The target was adenylyl-sulfate kinase from Bacillota: MENFTVWFTGLSGAGKSTLALKLERYLMEKDCNVQLLDGDIVREEIGSVFGYERTERIKMAKVLRLLAKLLNKKGITVIVAAIAPYEEIRQANRERLENYIEIFVECSIKNCIERDVKKLYQKAFRGEVENMIGVDDIYETPQNYDVKVNTSLESIEESFNKIKEYIEKILQRKGTT

The starting design was a 77-residue minibinder: MSKKDEKLLKKVEKKIKEVKFSGDYSLPRLRQYIKNANSLRDVMSKEEMKEIAKERKKKGGKRELFGIVMEVYLEEN

A model of the two together, with the target as the first chain:
Amino acid sequence: MENFTVWFTGLSGAGKSTLALKLERYLMEKDCNVQLLDGDIVREEIGSVFGYERTERIKMAKVLRLLAKLLNKKGITVIVAAIAPYEEIRQANRERLENYIEIFVECSIKNCIERDVKKLYQKAFRGEVENMIGVDDIYETPQNYDVKVNTSLESIEESFNKIKEYIEKILQRKGTT
Amino acid sequence: MSKKDEKLLKKVEKKIKEVKFSGDYSLPRLRQYIKNANSLRDVMSKEEMKEIAKERKKKGGKRELFGIVMEVYLEEN
Repeated sequence: MENFTVWFTGLSGAGKSTLALKLERYLMEKDCNVQLLDGDIVREEIGSVFGYERTERIKMAKVLRLLAKLLNKKGITVIVAAIAPYEEIRQANRERLENYIEIFVECSIKNCIERDVKKLYQKAFRGEVENMIGVDDIYETPQNYDVKVNTSLESIEESFNKIKEYIEKILQRKGTT
Repeated sequence: MSKKDEKLLKKVEKKIKEVKFSGDYSLPRLRQYIKNANSLRDVMSKEEMKEIAKERKKKGGKRELFGIVMEVYLEEN
């Protein structure tokens, strides 16, 4: 099967959703059957089922992983945009997803604060939001990613080109069935 | 961590004991809070940082910890 799961990990505000949308568009242009799973959208659609403490984030990651696995079995390539802050989550992804590709979207906490989409970091620092990764809980820096991009130092196009080059290699290796 | 940040970490730990903070904390979390304080200094005024510290302390519990870190940070910077 030519399907795989590309998981964008990184802080809120790092550029995961922007890069994921670019990859989705690119894969659709290549006639790949693709599904984007945005962690925030999935949380919204299933309601307030899972919180934001470590154990709850691990549970949420299990749901995303299950969705990706089921879609992969149906020949659909999956793009996941979700923080995935703990190595435990990412290790389980590597073990349980057959064709898992991990993309670390690195962005300094300073740049994330400056961008502060929807005033999320400001609310978190004031204590209005609990368990914000990078504020009250630690983002465990990935050590086993397949691609790292740094949106603090690179343009979005430069970052995307690194991702695209890696994905093109994967598409060739699959023999472009 | 810088030498200044390590010295600050020790002062934060001392302050935590002085105020008898009742919540749990870890050294990695304190280091993250110091890093956050450094980042906030670059993007907002000291007055805004003081306001954040006050709000965190008013909320109490686990939320108070960053308020304590911010107070020590502002005294030293």

The site on the target comprised helical residues, including Ile109, Lys110, Ile113, Glu114, Phe125 and Arg126, and loop residues from Gly127 to Tyr139. The binder faced it with its second, third and fourth helices. All mutations were in the binder, and residues numbered above 100 belong to the target. Every structure and outcome here was predicted by a model, and none was measured.

## Variant 1: position 43

With Val43 to Leu, in the second helix, computed binding went up. Valine had touched only Glu114, whereas leucine also reached Lys110 and Ile113. The longer nonpolar side chain probably covered this helical patch more fully. The variant became the current lead.

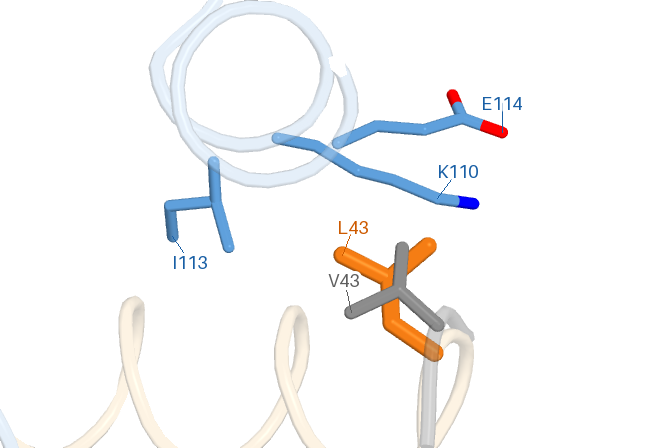
Val43 to Leu beside Lys110, Ile113 and Glu114, with the old side chain gray, the new one orange and target residues blue. Only one of the repeated predictions is pictured each time, with dashes for its possible hydrogen bonds; the text follows the consensus of the predictions, so the two can differ.

## Variant 2: positions 62 and 63

Lys62 to Arg and Arg63 to Phe, in the fourth helix, were predicted to bind far worse. Arg62 kept the lysine's links to Glu130 and Asn131 but lost its salt bridge to the target's Glu53. Phe63 lay against Gly127 and Glu130, without the former charge pairing. Either mutation could have been responsible.

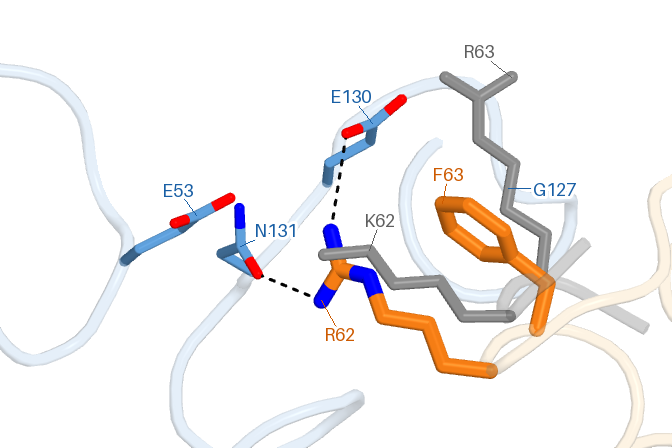
Lys62 to Arg and Arg63 to Phe, with the target's Glu53, Gly127, Glu130 and Asn131.

## Variant 3: position 56

Arg56 to His, in the third helix, sent computed binding sharply down. Arginine had hydrogen-bonded to the backbone of Ala124 and Phe125 and paired with Asp136. The shorter, mostly neutral histidine may have suited neither role, but the model could not place this variant reliably.

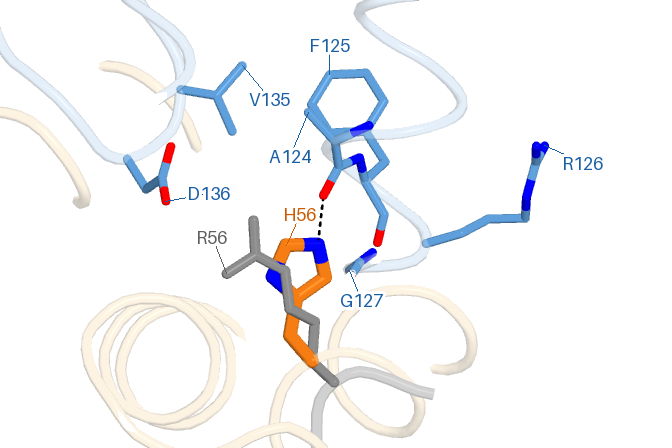
Arg56 to His, with the target's Ala124 to Gly127, Val135 and Asp136.

## Variant 4: positions 29 and 41

Arg29 to Leu and Arg41 to Gly, in the second helix, were predicted to improve binding. Leu29 rested against Asp136, replacing a hydrogen bond to its backbone, and the binder's Lys62 picked up such a bond. Position 41 made no lasting contact in either form. Their contributions could not be separated, and both entered the current lead.

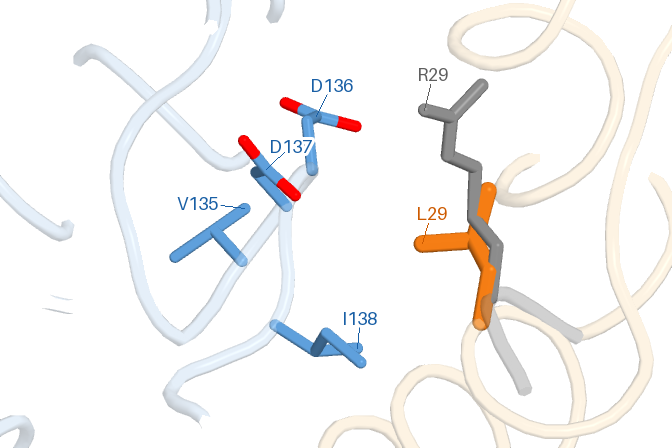
Arg29 to Leu, with the target's Val135 to Ile138.

## Variant 5: positions 29, 39, 43 and 62

Computed binding fell steeply with Leu29 to Phe, Ser39 to His, Leu43 to Met and Lys62 to Ala. The original residues had touched both the helical patch around Lys110 and the loop around Asp136. Larger rings might have crowded these surfaces, but without a dependable pose the cause remained open.

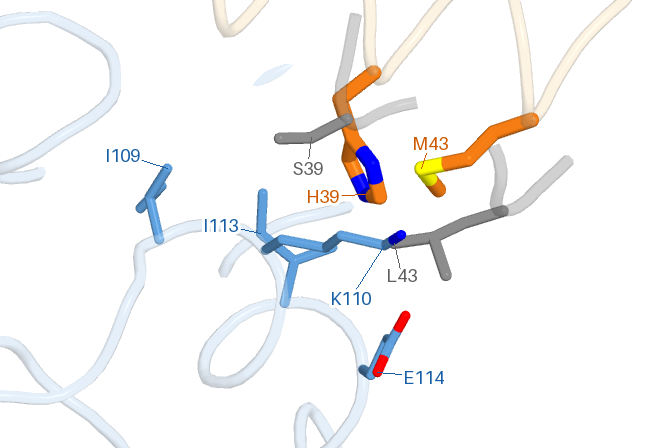
Leu43 to Met and Ser39 to His, with Ile109, Lys110, Ile113 and Glu114.

## Variant 6: position 56

Arg56 to Asn left predicted binding about the same. Asparagine kept the hydrogen bond to the Phe125 backbone but gave up Ala124 and the Asp136 salt bridge. The binder's Gln32 gained backbone bonds to Val135 and Asp137, perhaps compensating. A positive charge thus seemed dispensable here, though the current lead kept arginine.

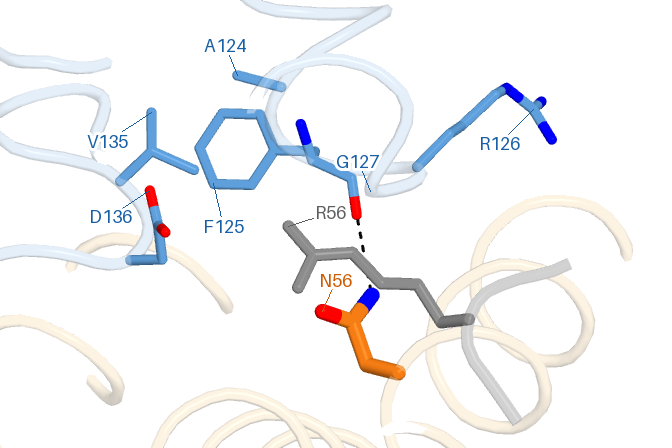
Arg56 to Asn, with the target's Ala124 to Gly127, Val135 and Asp136.

## Variant 7: position 62

Lys62 to Arg, this time alone, was predicted to impair binding. Lysine had hydrogen-bonded to Asn131 and the Asp136 backbone, while arginine formed a salt bridge with Asp137 instead. The binder's Leu29 and Gln32 also lost loop contacts. Preserving the charge apparently did not preserve the fit.

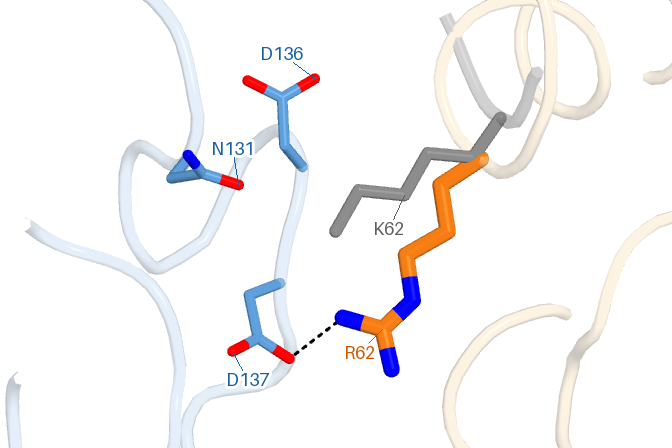
Lys62 to Arg, with Asn131, Asp136 and Asp137.

## Variant 8: positions 39 and 56

Ser39 to Ile with Arg56 to Ala was predicted to bind much worse. Isoleucine extended the serine's contact with Lys110 to Ile109 and Ile113, but alanine no longer engaged the target. Losing the backbone bonds from position 56 was a plausible cause, although the isoleucine could also have contributed.

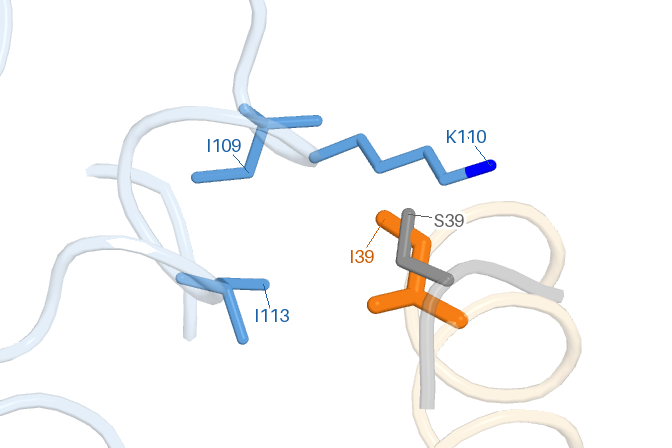
Ser39 to Ile, with Ile109, Lys110 and Ile113.

## Variant 9: positions 35 and 40

Computed binding went down after Lys35 to Gly and Leu40 to Glu, both in the second helix. Glycine dropped the contact with Ile109, and glutamate took over leucine's place against Phe125. Glycine tends to loosen helices, and a carboxylate is a poor partner for an aromatic face, so either might have hurt.

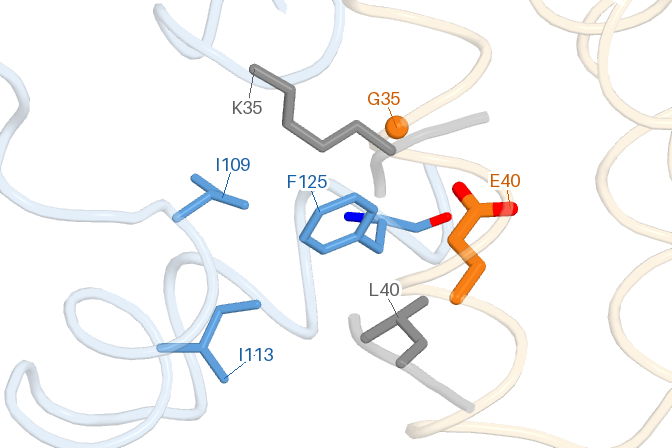
Leu40 to Glu and Lys35 to Gly, with Ile109, Ile113 and Phe125.

## Variant 10: position 39

Ser39 to Ala made little difference to computed binding. Alanine sat against Lys110 just as serine had, suggesting that the hydroxyl added little. The current lead retained serine.

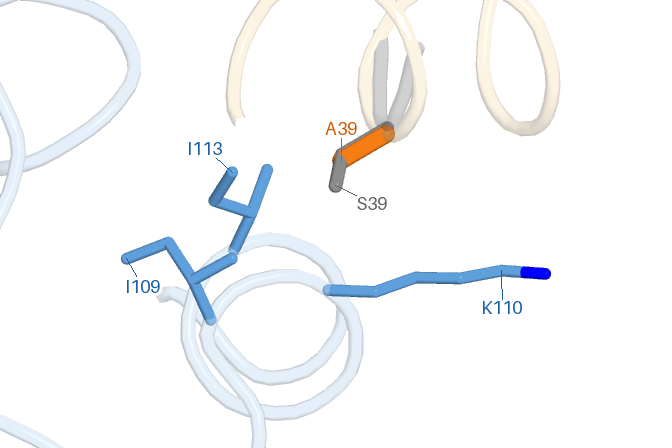
Ser39 to Ala, with Ile109, Lys110 and Ile113.

## Variant 11: positions 29, 39, 56 and 63

Together, Leu29 to Arg, Ser39 to Ala, Arg56 to Asn and Arg63 to Tyr were predicted to impair binding severely. Arg29 regained its bond to the Asp136 backbone, and Tyr63 left Gly127 and Glu130 for Asp136, which the binder's Tyr33 no longer touched. Ala39 and Asn56 made the same contacts as when each was tolerated alone. That pointed toward the other mutations, or the combination, disturbing the fit around Asp136.

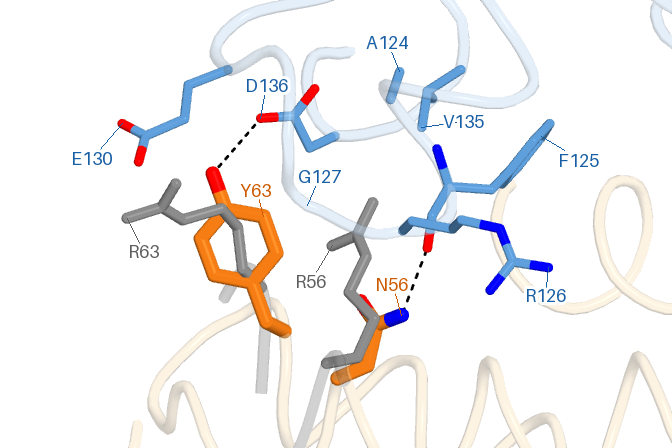
Arg56 to Asn and Arg63 to Tyr, with target residues including Phe125, Gly127, Glu130 and Asp136.

## Variant 12: positions 33, 39, 42 and 63

The variant combining Tyr33 to Phe, Ser39 to Ala, Asp42 to Glu and Arg63 to Phe was predicted to bind far worse. Ala39 and Glu42 maintained the contacts with Lys110, while Phe63 touched Glu130 without a salt bridge. Lacking tyrosine's hydroxyl, Phe33 lost the hydrogen bond to Asp136 and only grazed the loop. That may have mattered, but it was not tested alone.

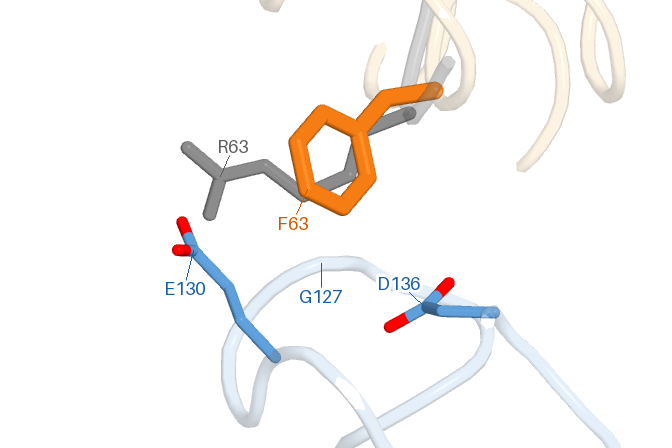
Arg63 to Phe, with Gly127, Glu130 and Asp136.

## Variant 13: positions 20, 23, 35 and 63

With Lys20 to Gly, Gly23 to Asp, Lys35 to Gln and Arg63 to Phe, computed binding rose. Positions 20 and 23, in a binder loop, had no stable target contact before or after, and Gln35 let go of Ile109. Phe63 exchanged arginine's polar links for packing against Gly127 and Glu130. The binder's Gln32 gained backbone bonds to Val135 and Asp137, while Lys62 lost its loop contacts.

Since Phe63 had also appeared in much poorer variants, the contacts offered no single explanation. All four mutations passed into the current lead.

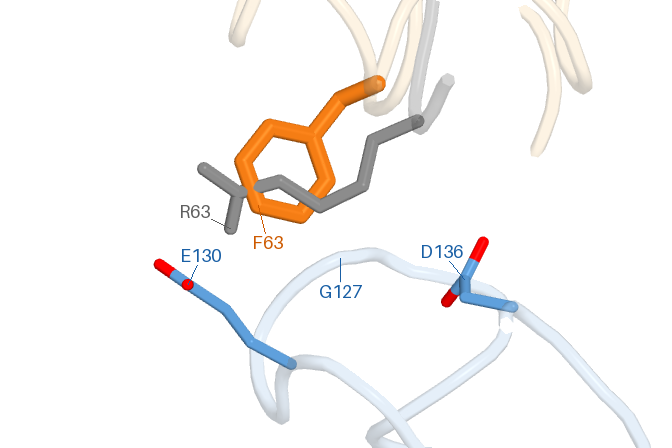
Arg63 to Phe, shown against Gly127, Glu130 and Asp136.

## Variant 14: positions 56 and 63

Arg56 to Phe and Phe63 to Asn brought a large drop in computed binding. Phe56 leaned on Phe125 but could supply neither arginine's backbone bonds nor its salt bridge. Asn63 left Gly127 and Glu130 and merely brushed Asp136. Both changes plausibly loosened the hold on this region.

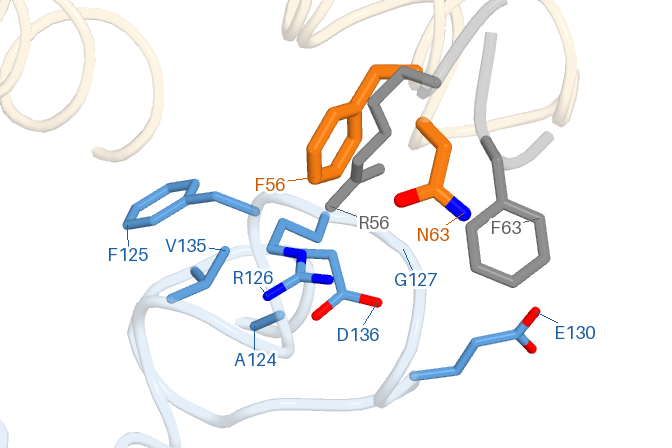
Arg56 to Phe and Phe63 to Asn, with target residues including Phe125, Gly127, Glu130 and Asp136.

## Variant 15: positions 35 and 56

Gln35 to Lys with Arg56 to Gln was predicted to bind worse. Lys35 scarcely reached Ile109. Gln56 retained the backbone bonds to Ala124 and Phe125 without the Asp136 salt bridge, while the binder's Gln32 lost Val135, Asp137 and Ile138. Backbone bonding from position 56 therefore seemed insufficient to preserve the wider interface.

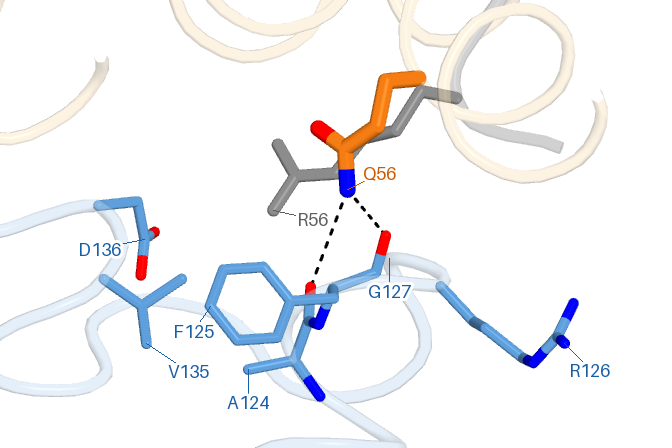
Arg56 to Gln, with the target's Ala124 to Gly127, Val135 and Asp136.

## Variant 16: positions 32, 39, 40 and 56

Computed binding went far down with Gln32 to Lys, Ser39 to Asn, Leu40 to Trp and Arg56 to Ile. These replaced side chains that had bonded to the target's backbone or touched Lys110 and Phe125. Lost hydrogen bonds and tryptophan's bulk were possible causes, but no trustworthy pose emerged.

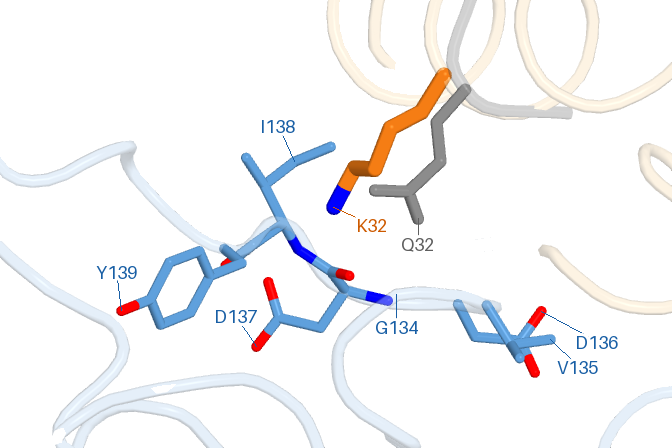
Gln32 to Lys, with the variant laid onto the earlier design's pose beside the target's Gly134 to Tyr139.

## What the target wants

Variant 13 was the best design overall, predicted to bind far better than the start, with a confidently modelled interface. It carried Gly20, Asp23, Leu29, Gln35, Gly41, Leu43 and Phe63.

Its sequence was: MSKKDEKLLKKVEKKIKEVGFSDDYSLPLLRQYIQNANSLGDLMSKEEMKEIAKERKKKGGKFELFGIVMEVYLEEN

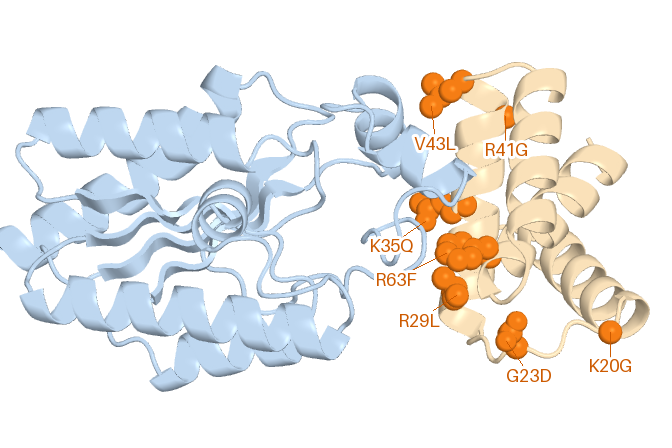
The final complex, with the target pale blue, the binder pale orange and side chains that differ from the start as orange spheres.

The predictions favored nonpolar cover on the target's helices. Leucine at binder position 43, the only isolated improvement, spanned Lys110, Ile113 and Glu114. Nearby, Asp42 paired with Lys110, and either serine or alanine suited position 39. The binder's Leu40, Ile52 and Phe66 gathered around Phe125, and Glu55 paired with Arg126.

Along the target's loop, the favored design used polar side chains: Gln32 and Asn36 bonded to exposed backbone, and Tyr33 to Asp136. At position 56, the predictions favored arginine reaching the backbone of Ala124 and Phe125, with asparagine tolerated as a lone change. Leu29 and Phe63 added packing, though each succeeded only alongside other mutations.

The predictions argued against histidine at 56 and arginine at 62. Less directly, they discouraged nonpolar residues at 56, a negative charge at 40 and removal of the Tyr33 hydroxyl.